# Shaping a minibinder against the endoglin ZP domain

A phenylalanine on a strand of the target, the ZP domain of human endoglin, lay among hydrophobic side chains from a 63-residue minibinder.

Target: CADDAMTLVLKKELVAHLKCTITGLTFWDPSCEAEDRGDKFVLRSAYSSCGMQVSASMISNEAVVNILSSSSPQRKKVHCLNMDSLSFQLGLYLSPHFLQASNTIEPGQQSFVQVRVSPSVSEFLLQLDSCHLDLGPEGGTVELIQGRAAKGNCVSLLSPSPEGDPRFSFL

Starting binder: MKIKIFEGKNSRVYVERDEDNNLVLTFEQDLSDGSRITAVAYLLGAEDTFLLTKDKKEQELFQ

Folding the sequences together gives this model.
Amino acid sequence: CADDAMTLVLKKELVAHLKCTITGLTFWDPSCEAEDRGDKFVLRSAYSSCGMQVSASMISNEAVVNILSSSSPQRKKVHCLNMDSLSFQLGLYLSPHFLQASNTIEPGQQSFVQVRVSPSVSEFLLQLDSCHLDLGPEGGTVELIQGRAAKGNCVSLLSPSPEGDPRFSFL
Amino acid sequence: MKIKIFEGKNSRVYVERDEDNNLVLTFEQDLSDGSRITAVAYLLGAEDTFLLTKDKKEQELFQ
Repeated sequence: CADDAMTLVLKKELVAHLKCTITGLTFWDPSCEAEDRGDKFVLRSAYSSCGMQVSASMISNEAVVNILSSSSPQRKKVHCLNMDSLSFQLGLYLSPHFLQASNTIEPGQQSFVQVRVSPSVSEFLLQLDSCHLDLGPEGGTVELIQGRAAKGNCVSLLSPSPEGDPRFSFL
Repeated sequence: MKIKIFEGKNSRVYVERDEDNNLVLTFEQDLSDGSRITAVAYLLGAEDTFLLTKDKKEQELFQ
């Protein structure tokens, strides 16, 4: 993907194990056809063309692969995710309301953590897999979340934000 | 390949694909006492996406 165009490349060697002859590659709009460059097909279109579905963070279309001697082309949805349009944040907070950010951990007090993506995209959901706290080279590492599960009695998984962002607390 | 998609004064975010083509995000947050919180999260639903960033363009072979 590029800033102003979607480019798909299908290398013929990658599909050789399928024992099928690929005759063409298009977007959802069949008038948008790939160039056959010998060893690969190259399909390119501006985001305003070829049936592109455009949002703030994602551009979507469908790749249509035509196969010799078949009336049923293979179809695969294609999404270009613009990582520069998304903000991913880990936040540390003083309270369960996730309003007042903190850059410190106080022993004996609960700390609240949220991992978020903004703006939210209905197709995507963050799933927190692990989290640890490194206390420095001599302080060691404290596992907070491992395998999507809270580690120990001092860590609690919380309900996600309204947008689905994962949240937990720890002491 | 791990790609840095954000770098602030005290925070960094990286993205990579795992063996199953999951989009995996790594968050690092430095705290004022010198400690660091590191979190790993999956962006569910992004398994079949191509990534566009200012510094790098991810282009995967189709199928």

That residue was target Phe88. Nearby, the binder's fourth strand paired with target residues 125 to 134, and its fifth with target residues 79 to 83.

Every structure and effect on binding here was computed, not measured, with outcomes reflecting a model's judgment of the predicted interface. Each design was compared with its parent, the best binder so far, and only improvements were carried forward.

## 1. Leu52 to Ala

Binder Leu52, on the fifth strand, touched target Cys1, Ala2 and Asn82. Predicted affinity held steady with alanine. Of those contacts only Cys1 remained, but backbone hydrogen bonds to target Leu81 and Met83 survived, suggesting that pairing mattered more than bulk.

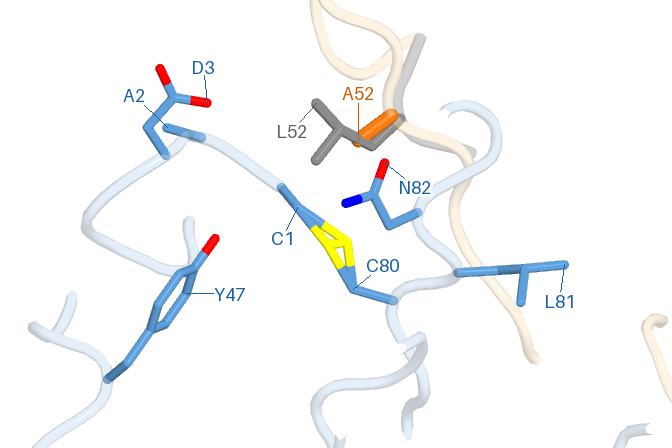
Leu52 to Ala near target Cys1 and Asn82, with the old side chain gray, the new orange and target residues blue. These views use one predicted model apiece and draw its polar contacts as dashes; the text goes by what most predictions agree on, which may be fewer bonds.

## 2. Ile37 to Val

On the fourth strand, binder Ile37 rested against target Leu90 and Leu92. The edit brought no predicted change. Valine still reached Leu90, so a slightly smaller branched hydrophobe apparently sufficed.

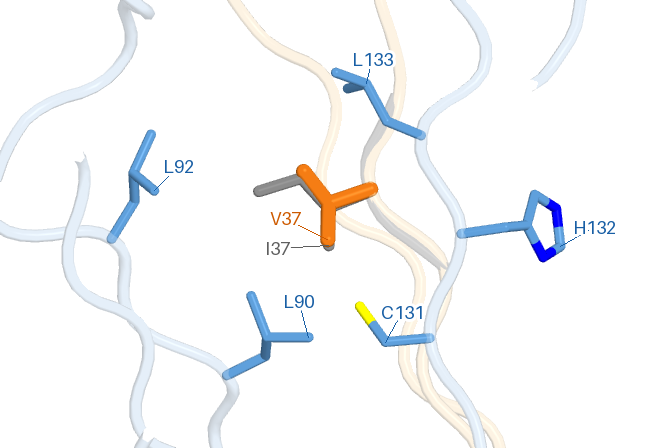
Ile37 to Val beside target Leu90 and Leu92.

## 3. Phe27 to Arg, Leu52 to Ala

Binder Phe27, on the third strand, contacted target Phe88, Gln89, Leu90 and Val115; Leu52 met target Cys1, Ala2 and Asn82. A predicted gain made this design the parent.

Arg27 lay along target residues 88 to 90 and hydrogen-bonded to the Phe88 backbone. Since Ala52 alone had been neutral, arginine probably supplied the gain, combining a greasy stem with a hydrogen-donating tip.

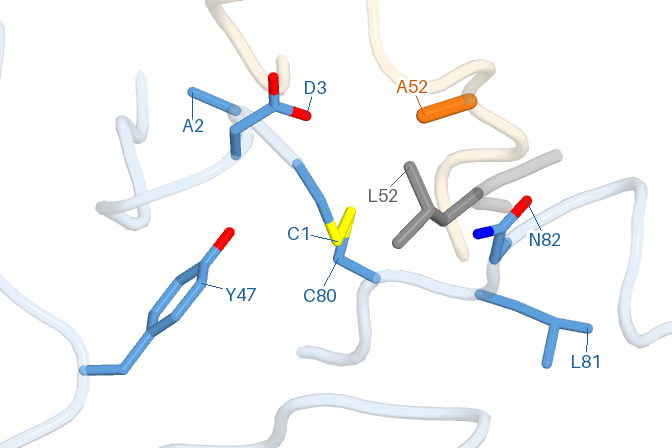
Leu52 to Ala near target Cys1, Ala2 and Asn82.

## 4. Leu25 to Tyr, Leu44 to Lys, Ala52 to Val

In the binder's strands, Leu25 touched target Phe88 and Val117, Leu44 target Leu125 and Gln127, and Ala52 target Cys1. Predicted affinity stayed level. Each replacement kept those partners, which may explain the tolerance.

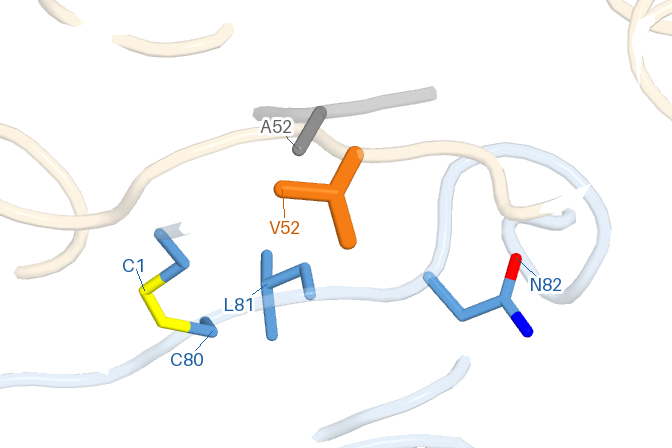
Ala52 to Val near target Cys1 and Leu81.

## 5. Ile3 to Arg, Arg27 to Glu

Binder Ile3, on the first strand, grazed target Met83, while Arg27 bonded to target Phe88. Predicted affinity fell. Arg3 settled against Met83, and Glu27 bonded to the target's Leu90 backbone instead of Phe88. A carboxylate cannot donate hydrogen bonds as arginine does, a possible cause, though neither edit was isolated.

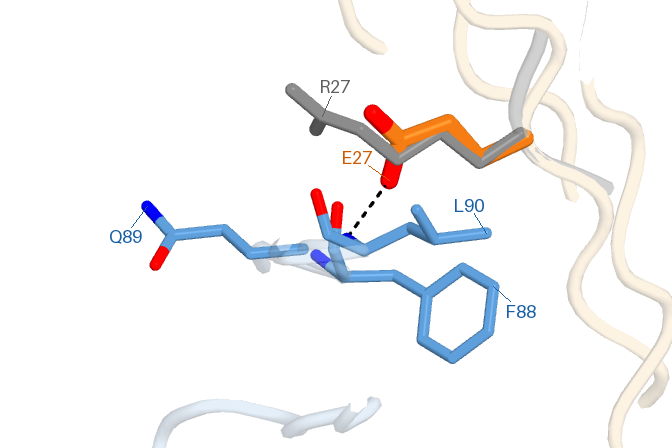
Arg27 to Glu beside target Phe88, Gln89 and Leu90.

## 6. Ile3 to Arg, Thr49 to Val, Thr53 to Ser

Binder Ile3 skimmed target Met83. In the loops, Thr49 touched target His79 and Phe124, and Thr53 touched Met83. Predicted affinity rose, and all three edits entered the parent.

Arg3 engaged Met83, Ser53 let go of it, and Val49 added target Leu81. Swapping a hydroxyl for a methyl plausibly suited that nonpolar patch, but the credit belonged to the set.

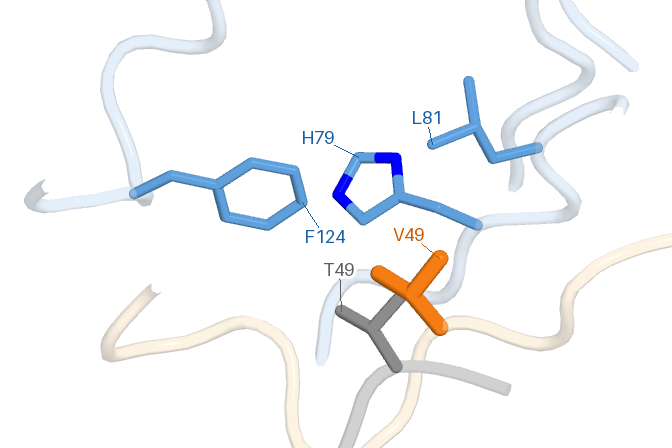
Thr49 to Val among target His79, Leu81 and Phe124.

## 7. Val24 to Ile

Binder Val24, on the third strand, had no lasting target contact. The design was predicted to bind much like its parent. Isoleucine also stayed clear of the target, presumably why it mattered little.

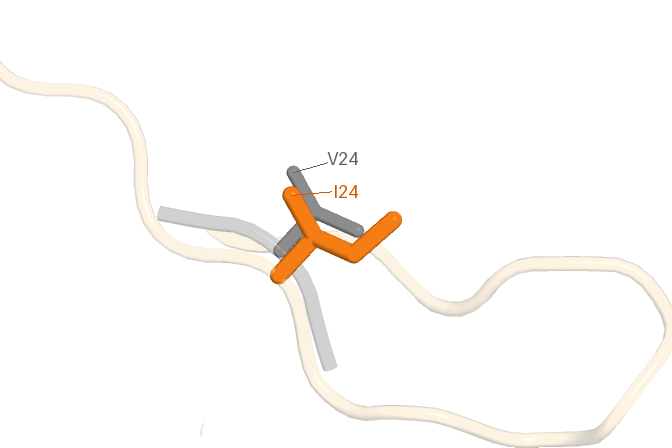
Val24 to Ile, with no target residue close enough to draw.

## 8. Ala46 to Trp, Gln59 to Leu, Leu61 to Val

Binder loop residue Ala46 touched target Phe124. In the tail, Gln59 paired with target Thr7 and Val9, and Leu61 met the target's Leu8, Leu10, Leu25 and Ala63. Neither gain nor loss was predicted. Trp46 only brushed Phe124 and Val61 lost Leu8, but the tail's backbone pairing persisted, perhaps cushioning the edits.

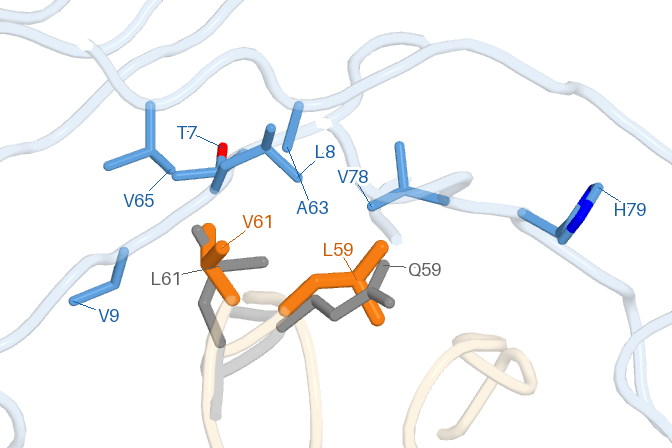
Leu61 to Val and Gln59 to Leu along target Thr7, Leu8 and Val9.

## 9. Arg27 to Met, Leu44 to Ile, Phe50 to Leu

Binder Arg27 bonded to target Phe88, Leu44 touched target Leu125 and Gln127, and fifth-strand Phe50 touched target Cys1. The result was a large predicted loss.

Ile44 and Leu50 kept their partners, whereas Met27 met only target Leu90 and Val115. Losing both packing and hydrogen bonding at Phe88 was a plausible cause, though the other edits may have contributed.

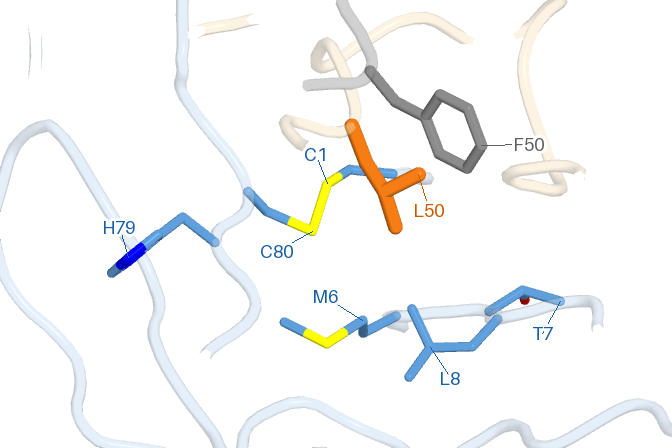
Phe50 to Leu near target Cys1, His79 and Cys80.

## 10. Val40 to Ile, Leu51 to Tyr, Leu61 to Ile

Binder Val40 paired with target Asp129 and Ser130, fifth-strand Leu51 touched target Leu81 and Met83, and Leu61 sat among target leucines. Predicted affinity dropped.

Ile40 kept its pairing. Tyr51 left its hydrophobic partners to bond with the backbone of target residues 1 to 3, and Ile61 lost target Leu10 and Leu25. Either loss of packing could have been responsible.

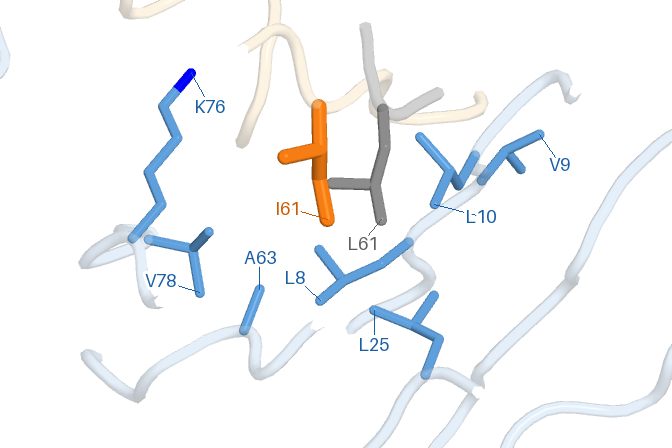
Leu61 to Ile among target Leu8, Leu10, Leu25 and Ala63.

## 11. Ser53 to Arg, Gln59 to Ile

Binder Ser53 lacked a stable partner, and Gln59 paired with target Thr7 and Val9. Predicted affinity was essentially unchanged. Arg53 reached target Met83, while Ile59 moved to target Ala56, Ser57 and Met58, hinting that the tail had alternative resting places.

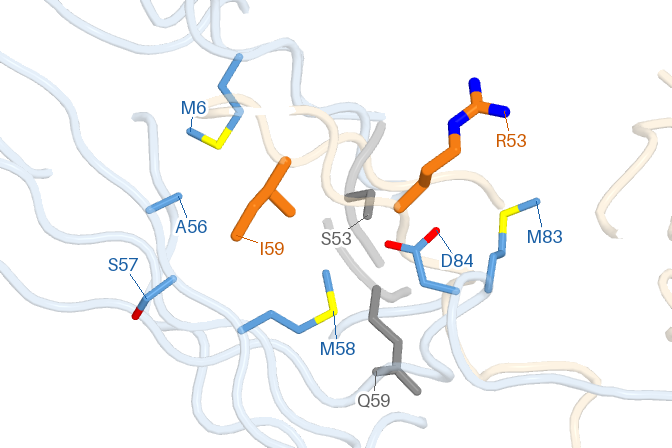
Gln59 to Ile and Ser53 to Arg near target Met58 and Met83, with the old binder laid onto the new pose.

## 12. Asp20 to Lys

Binder Asp20 occupied a loop off the interface. Reversing its charge left predicted affinity about where it was. Lysine found no partner either, so the charge was probably too remote to matter.

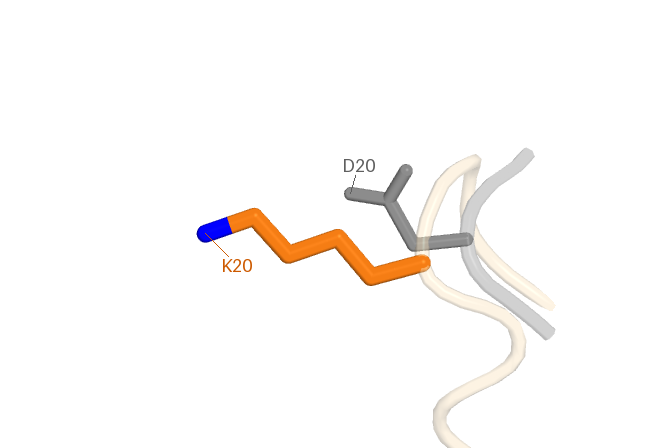
Asp20 to Lys, with no target residue in range.

## 13. Leu31 to Tyr, Ser32 to Thr, Ser53 to Thr

Ending the third strand, binder Leu31 touched target Leu92, Asn103 and Ile105. Ser32 hydrogen-bonded to that asparagine, and Ser53 was free. A predicted loss followed.

Tyr31 kept the same neighbours, Thr32 lost the bond to the Asn103 side chain, and Thr53 touched target Met83. Crowding around Asn103 was one possible explanation, although the edits were not separated.

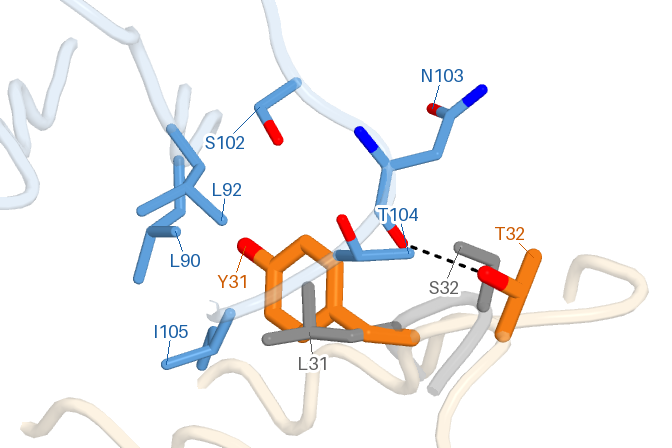
Leu31 to Tyr and Ser32 to Thr near target Leu92, Asn103 and Ile105.

## 14. Leu44 to Lys, Val49 to Ser, Leu51 to Phe

Binder Leu44 lay against target Leu125 and Gln127, Val49 against target His79, Leu81 and Phe124, and Leu51 against target Leu81 and Met83. Together the edits lowered predicted affinity.

Lys44 stopped packing against Leu125, Ser49 traded packing for hydrogen bonds, and Phe51 shifted toward target Cys80 and Asn82. Lys44 had been tolerated in design 4, so disturbed packing at 49 or 51 seemed the likelier cause.

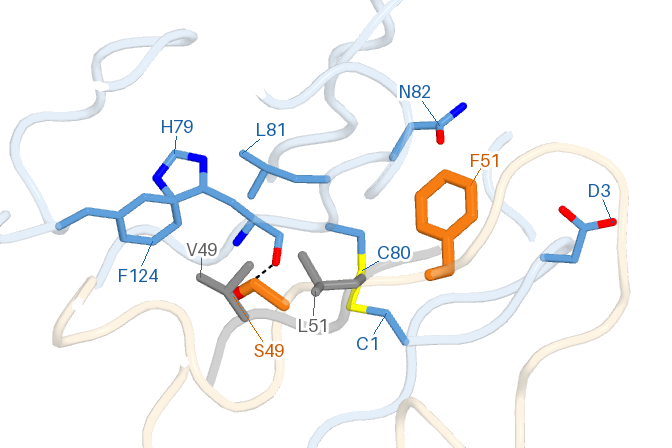
Leu51 to Phe and Val49 to Ser near target His79, Leu81 and Phe124.

## 15. Lys56 to Asn

In the binder's tail, Lys56 made only glancing contact with target Cys1. Predicted affinity rose, and this design became the parent. Asn56 had no steady partner, although binder Val49 gained target Met58 and Cys80, and Phe50 also gained Cys80. The effect may have been indirect; the contacts did not clearly explain it.

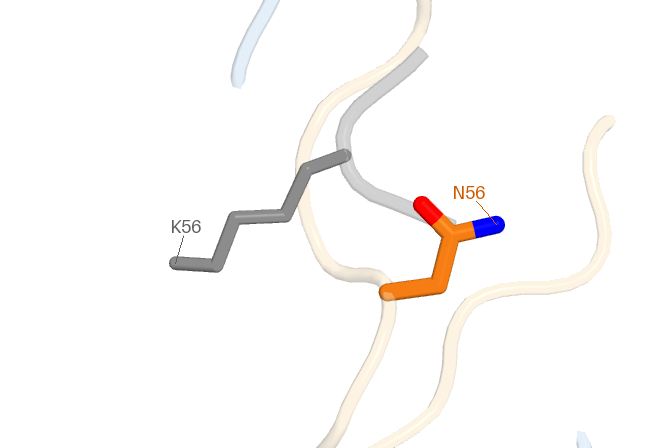
Lys56 to Asn, with the old binder laid onto the new pose and no target residue in range.

## 16. Ile37 to Asn

Binder Ile37 now touched target Leu90 and Cys131. Predicted affinity fell sharply. The binder could not be placed reliably, so no new contacts could be read. Given that valine had been tolerated, burying a polar amide in this hydrophobic spot was the likely problem.

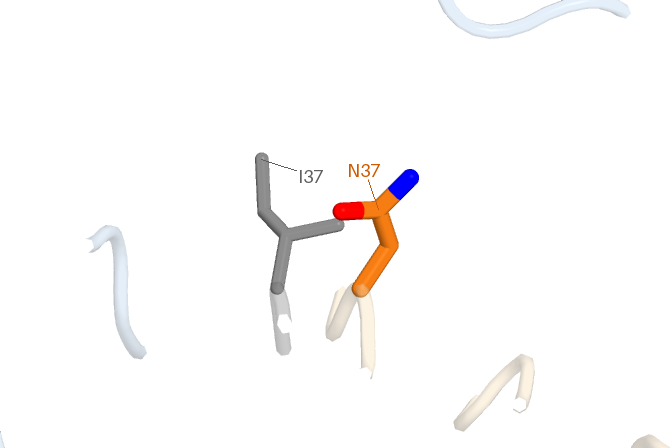
Ile37 to Asn, with the old binder laid onto the new pose and no target residue near enough to draw.

## What the target wanted

Design 15 was the best overall, a large predicted gain over the start with a confidently modelled interface. It carried Ile3 to Arg, Phe27 to Arg, Thr49 to Val, Leu52 to Ala, Thr53 to Ser and Lys56 to Asn.

Final binder: MKRKIFEGKNSRVYVERDEDNNLVLTREQDLSDGSRITAVAYLLGAEDVFLASKDNKEQELFQ

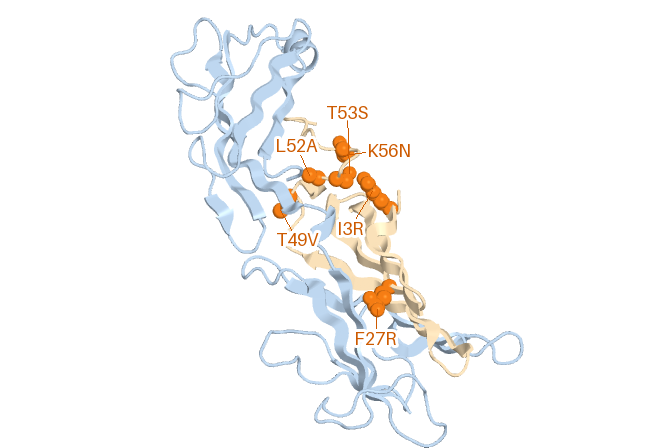
The final complex, with the target pale blue, the binder pale orange and side chains that differ from the start as orange spheres.

The predictions favored a binder that paired its fourth and fifth strands with the target's backbone and covered target Phe88. At binder position 27 they preferred arginine, which both packed against Phe88 and bonded to its backbone. Binder position 37 called for a branched hydrophobe, isoleucine or valine. Evidence from combined edits, and so less certain, supported the binder's Val49, Leu51 and Leu61 on nonpolar patches, and its Leu31 and Ser32 beside target Asn103.

Binder positions 20, 24, 52 and 59 tolerated the replacements tried. The predictions argued most clearly against asparagine at 37, and more tentatively against glutamate or methionine at 27, serine at 49, aromatic rings at 51 and extra bulk at 31 and 32.